Sequence changes in a minibinder against Psb28

The target is the photosystem II reaction center protein Psb28, from Cyanobacteriota.

Target sequence: MTLTPTIEFFADLPEELSNVSLRRNPSTGIRTVVMTFDRLQAIEKFQSFTQRFNGHLRLADEEGAMEIEPSSVKFIFGGDEGDELRGAQCSFDLTENSHWERFIRFMERYAAANGMGYQDR

Starting binder sequence: NEGDEVESVFVPPGEEYVEDERPYRLVQRIEFILRGDRPGIYPPALDLAERIRRAALAAGMEVEIEIRPLPDPYRVRMIVRLFESPDQQ

All structures here, and every verdict on whether a change helped, hurt or preserved binding, came from computation rather than measurement.

The first variant, R53N, came out ahead in the prediction and became the parent sequence. Arg53, in the binder's first helix, had rested against the target's Phe77. Asn53 kept that contact and added a hydrogen bond to the backbone of the target's Gly82, while a salt bridge appeared between binder Glu64 and target Lys74. A compact, neutral amide may suit this spot between an aromatic ring and a loop better than a long, charged side chain.

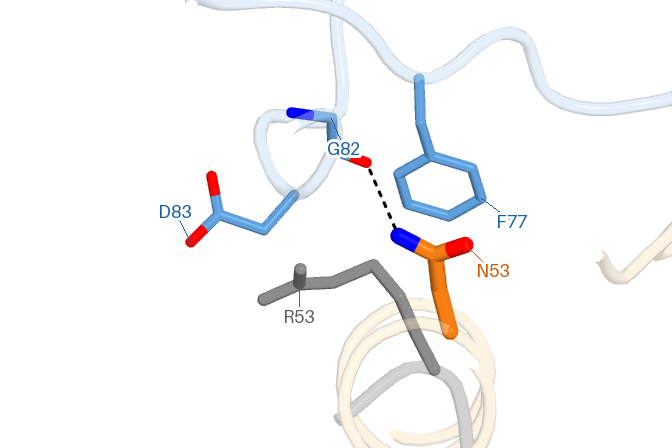
R53N near target Phe77, Gly82 and Asp83, with the old binder laid onto the new pose, the old side chain gray, the new one orange and target residues blue. Dashes in these pictures mark polar contacts in a single prediction; the text goes by what most predictions agree on, which may be fewer bonds.

G3T/E64I/E66I brought a large predicted loss and was discarded. In the binder's N-terminal loop, Thr3 gained a hydrogen bond to target Asn25, but neighboring Glu2 lost its own. On the third strand, Ile64 still touched target Lys74 without the salt bridge, and Ile66 gave up the hydrogen bond to target Ser72 and hardly reached the surface. Putting hydrocarbon opposite a serine and a lysine probably did the damage, although no change was tested alone.

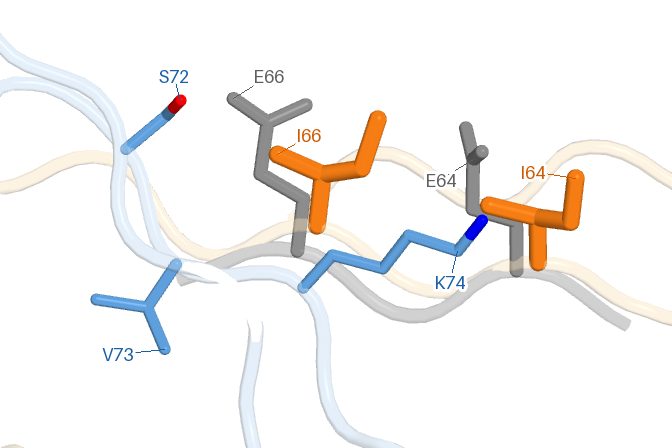
E64I and E66I facing target Ser72, Val73 and Lys74.

With V11S, predicted affinity was about the same, so the parent sequence stayed. Position 11, on the binder's first strand, paired with target Gly117 through the backbone both before and after. Such a bond needs no particular side chain, which may explain the tolerance.

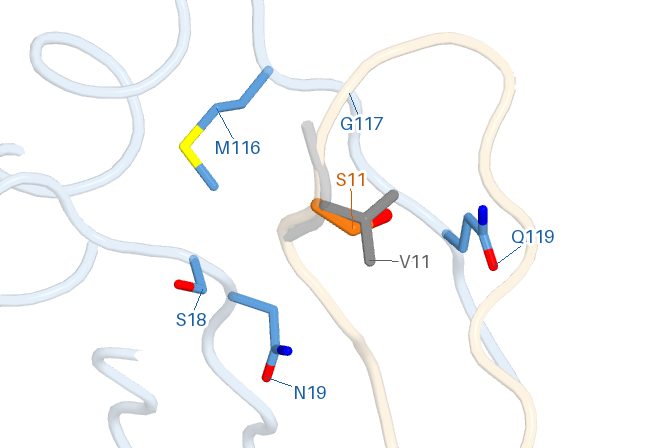
V11S with target Ser18, Asn19, Met116, Gly117 and Gln119.

Y17I ranked worse and was dropped. From a binder loop, Tyr17 had lain across the target's Asn19 and Ser21 and hydrogen bonded to its Arg23. Ile17 touched only target Arg121. A new salt bridge from binder Arg54 to target Glu81 did not make up the difference, suggesting that tyrosine's reach and hydroxyl group are useful on this polar surface.

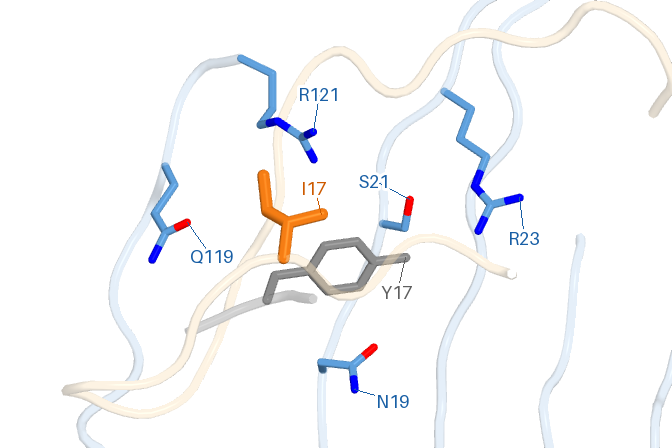
Y17I among target Asn19, Ser21, Arg23, Gln119 and Arg121.

S8V fell behind in the prediction and was not kept. Ser8, on the first strand, had paired with the backbone of target Leu22 and hydrogen bonded to target Tyr118. Val8 preserved the pairing and pressed against both residues, but without the bond to Tyr118. A branched side chain may be too bulky here, and the binder also lost its contacts from Tyr17 to target Asn19 and from Leu57 to target Gly82.

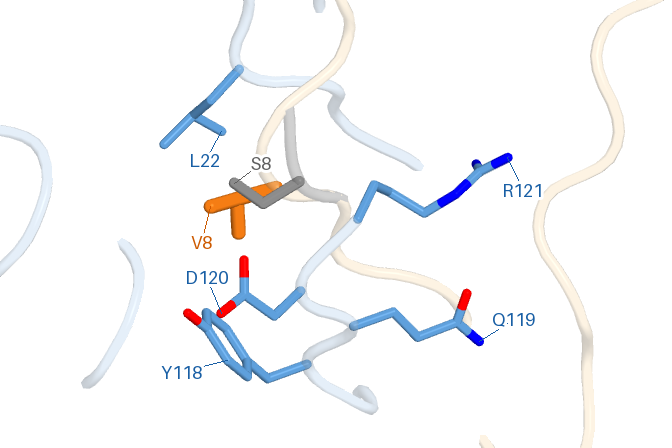
S8V beside target Leu22, Tyr118, Gln119, Asp120 and Arg121.

For V9Y/E15T/E66D, predicted affinity was lower, and the parent sequence was retained. On the first strand, Tyr9 kept valine's contacts with target Ser21 and Gln119 and also reached Arg121. Thr15, in the following loop, gained a backbone hydrogen bond to Gln119. The shorter Asp66 still hydrogen bonded to target Ser72 and touched Lys74, but packed less against the serine. With gains alongside small losses, the contacts do not reveal which change was responsible.

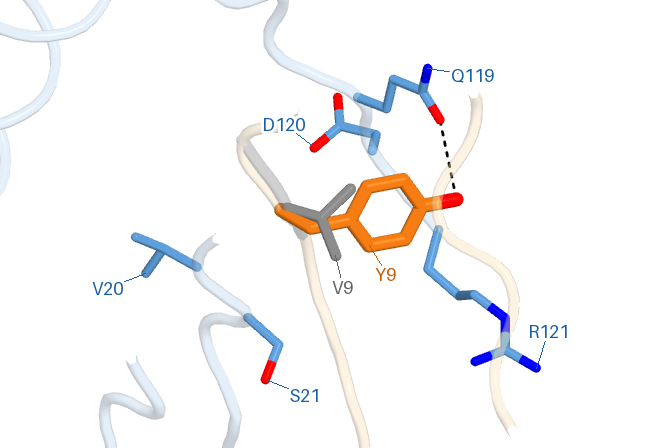
V9Y with target Val20, Ser21, Gln119, Asp120 and Arg121.

I67M left the prediction essentially level and was not adopted. On the third strand, methionine did what isoleucine had done, pairing with the backbone of target Val73 and leaning on target Phe75. That ring seems to accept a flexible hydrophobic partner as readily as a branched one.

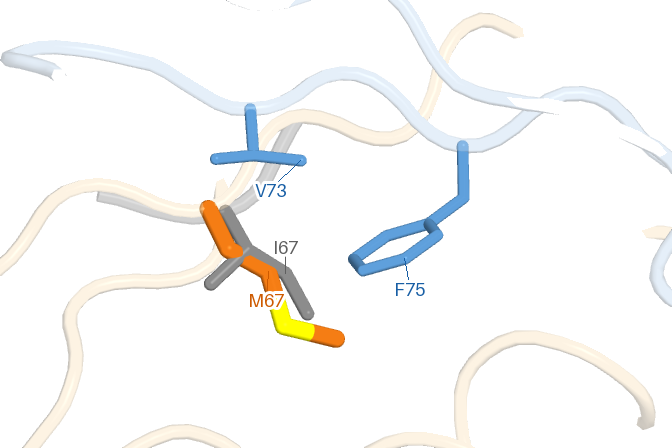
I67M next to target Val73 and Phe75.

P39E produced a predicted gain and was carried into the parent sequence. Neither residue at this binder loop position made a lasting contact with the target. The differences lay in the helix that follows: binder Tyr42 now met target Asn54, Pro43 met target Gln51, and Leu46 gained target Thr50 while leaving target Phe46. Removing proline's backbone constraint may have let the helix settle differently, an indirect effect.

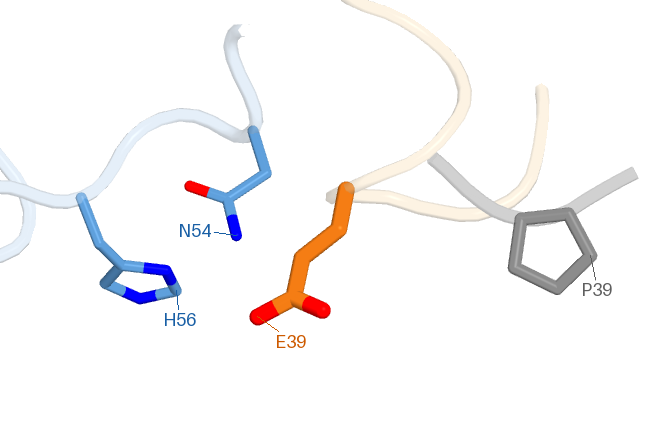
P39E near target Asn54 and His56, with the old binder laid onto the new pose.

S8A/G40R/L57R ranked about the same, and none of it was kept. Ala8 maintained the pairing with target Leu22 and packed against it and Tyr118, without serine's hydrogen bond. Position 40, in a loop, stayed clear of the target. In the first helix, Leu57 had touched target Gly82 and Asp83, whereas Arg57 hydrogen bonded to the backbone of Glu81 and Gly82. The result hints that valine's bulk mattered more at position 8 than the missing hydroxyl, though a gain from Arg57 could have hidden a loss.

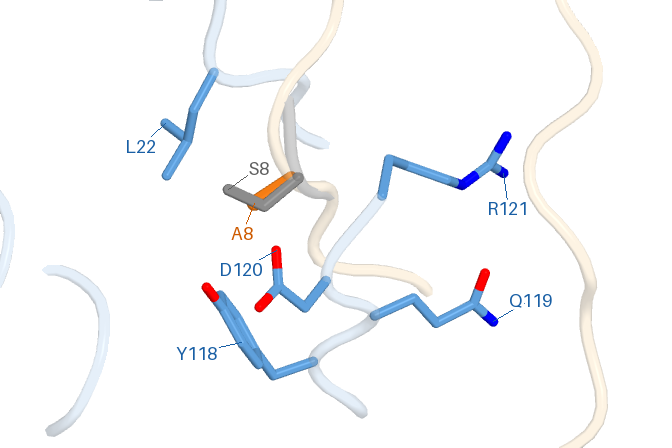
S8A beside target Leu22, Tyr118, Gln119, Asp120 and Arg121.

N53R, restoring the original residue, gave a predicted loss, so Asn53 stayed. This time the arginine both touched target Phe77 and hydrogen bonded to the Gly82 backbone, just as asparagine did. That bond alone therefore cannot account for the preference. One possibility is that a long, flexible side chain pays more to be held in place.

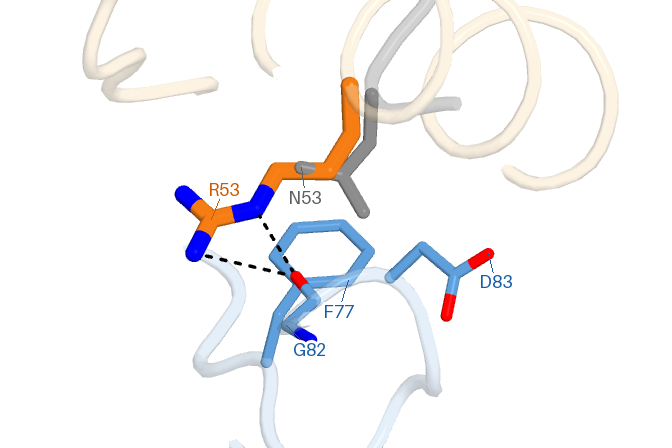
N53R near target Phe77, Gly82 and Asp83.

E5V made no real difference to predicted affinity and was set aside. At the start of the binder's first strand, both residues paired with the backbone of target Arg24 and touched target Pro26. Glutamate's charge apparently contributed little.

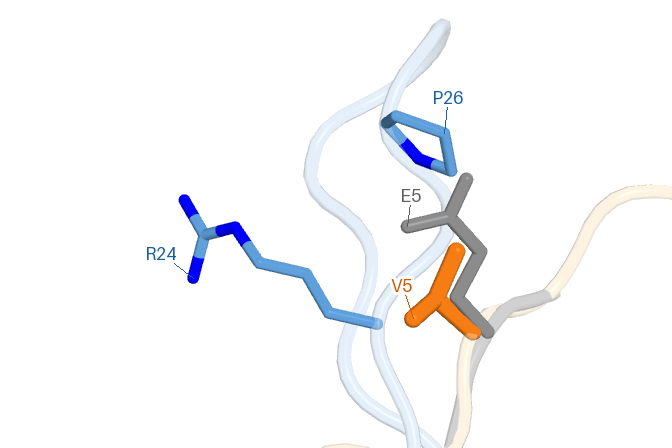
E5V alongside target Arg24 and Pro26.

The prediction for I67V was also about even, leaving the parent sequence unchanged. Valine kept the backbone pairing with target Val73 and still reached target Phe75. Together with the methionine result, this suggests that the exact size of the hydrophobic group matters little.

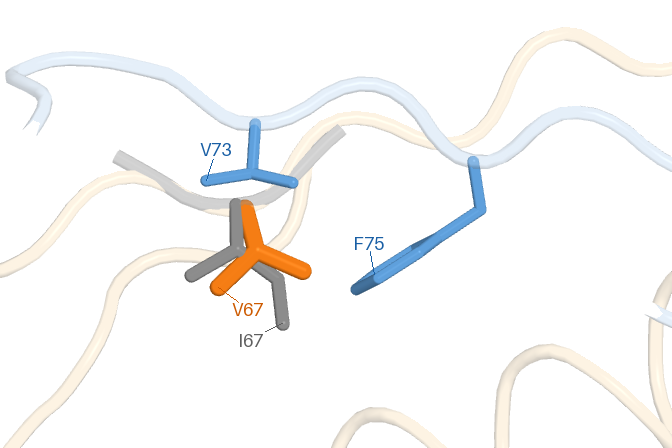
I67V next to target Val73 and Phe75.

P13E/L57R/I67V ranked better, and all three changes entered the parent sequence. Pro13, in the loop after the first strand, had only rested on target Gly115. Glu13 formed a backbone hydrogen bond with it and also touched target Met116, while binder Phe10 picked up target Glu108. Arg57 hydrogen bonded to the backbone of target Glu81, and Val67 kept isoleucine's contacts. P13E is a plausible source of the gain, since proline lacks the backbone NH that could extend the strand pairing, and the other changes had appeared in neutral variants. It was never isolated, however.

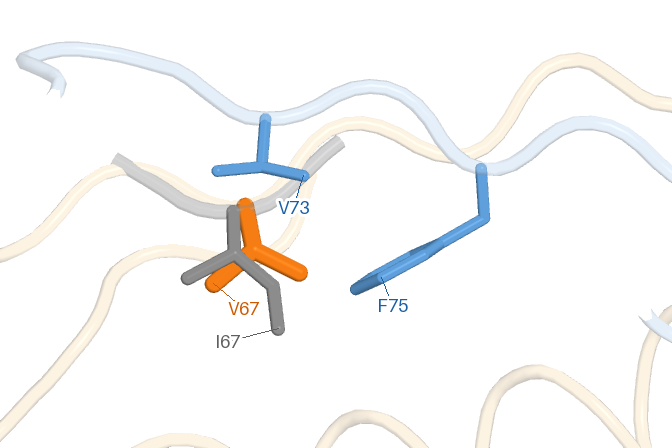
I67V, one of this variant's changes, with target Val73 and Phe75.

Predicted affinity was far lower for N1H/E19N/R68V, which was discarded. At the binder's N-terminus, His1 traded asparagine's hydrogen bond to target Thr32 for one to target Asp93. In a binder loop, Asn19 lost the salt bridge that Glu19 had made with target Arg23. On the third strand, Val68 only grazed target Ser72, where arginine had packed. Binder Tyr42 also shifted from target Asn54, Gly55 and Val73 to Phe75. The lost charge pair is a reasonable suspect, but the effects cannot be separated.

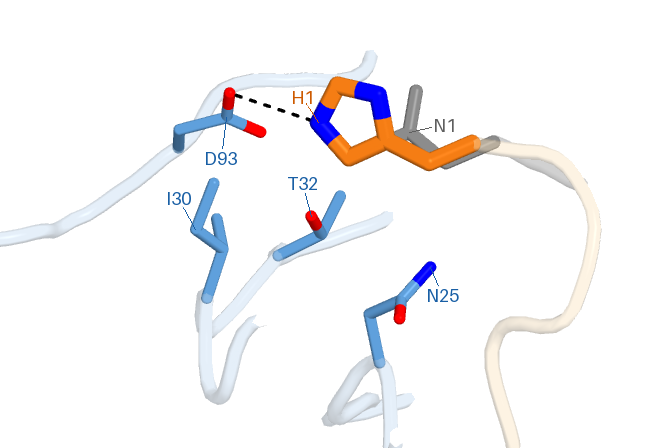
N1H near target Asn25, Ile30, Thr32 and Asp93.

E5V/E50I/N53H came out behind in the prediction and was not carried forward. Val5 behaved as before, and Ile50, in the first helix, touched target Phe77 as glutamate had. His53 also stayed on Phe77 but lost the hydrogen bond to target Gly82. Binder Tyr42 again left target Asn54, Gly55 and Val73, and new salt bridges from binder Asp37 and Arg38 to target Arg52 and Glu69 did not compensate. Since E5V had been neutral alone, one or both helix changes were probably responsible.

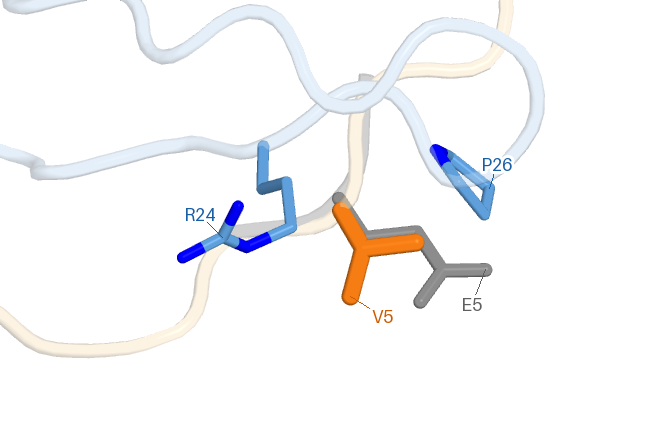
E5V, one of this variant's changes, with target Arg24 and Pro26.

E5V by itself, now on the updated parent sequence, again ranked about the same and was left out. Its contacts with target Arg24 and Pro26 held, though binder Glu2 lost its backbone hydrogen bond to target Asn25. This strengthened the case against the helix changes in the previous variant.

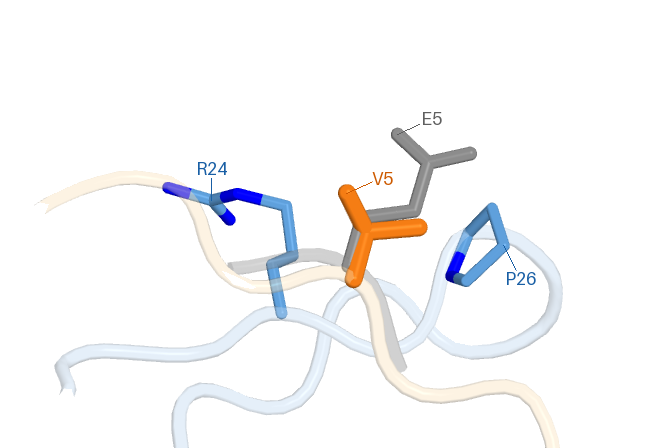
E5V in the updated parent sequence, beside target Arg24 and Pro26.

F10H/Y42R/I65V led to a large predicted loss and was dropped. The binder could not be placed on the target with confidence, so only the old contacts are informative. Phe10 had sat among target Val20, Leu22, Met107, Glu108, Ala111 and Tyr118, a mostly hydrophobic pocket likely to suit polar histidine poorly. Tyr42 had covered target Phe53, Asn54, Gly55 and Val73, where arginine would put a charge in place of a ring. Ile65, on the third strand, had paired with the backbone of target Phe75. Losing either or both aromatic anchors could explain the result, but neither was tested separately.

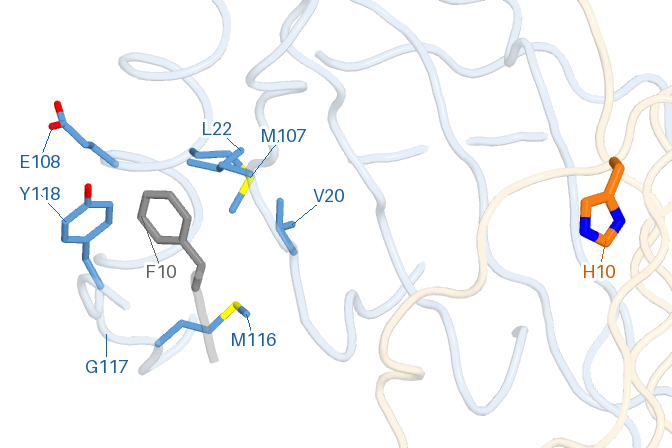
F10H with target Val20, Leu22, Met107 and Tyr118, the variant laid onto the earlier design's pose.

The best design overall was P13E/P39E/R53N/L57R/I67V relative to the start. It ranked far better than the starting binder, and its interface was predicted with confidence.

Final binder sequence: NEGDEVESVFVPEGEEYVEDERPYRLVQRIEFILRGDREGIYPPALDLAERINRAARAAGMEVEIEVRPLPDPYRVRMIVRLFESPDQQ

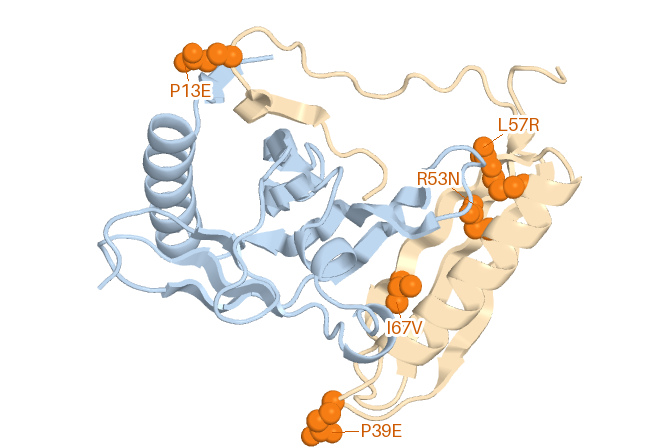
The final complex, with the target pale blue, the binder pale orange and the side chains that differ from the start as orange spheres.

The predictions favor a binder that pairs backbone to backbone with this target in two places. Binder residues 5 to 13 run along target Val20 to Arg24 and Gly115 to Arg121, while residues 65 and 67 pair with target Phe75 and Val73. On the first strand, the models favor a small residue at 8 and retain Phe10 in the hydrophobic pocket, while 5 and 11 tolerated the substitutions tried. Position 67 accepts isoleucine, methionine or valine against target Phe75. The binder's helix covers the region around target Phe53 with Tyr42 and Leu46, and meets the target's Glu81 and Gly82 backbone with Asn53 and Arg57.

Around these contacts, the predictions favor polar partners: binder Tyr17 and Glu19 for target Arg23, Glu7 for target Arg24, and Glu64 and Glu66 for target Lys74 and Ser72. Glutamate was preferred to proline at 39 and, less certainly, at 13. The single changes to avoid are valine at 8, isoleucine at 17 and arginine at 53. On the weaker evidence of combined changes, the predictions also disfavor removing the acids at 19, 64 and 66, or replacing Phe10 and Tyr42 with more polar side chains.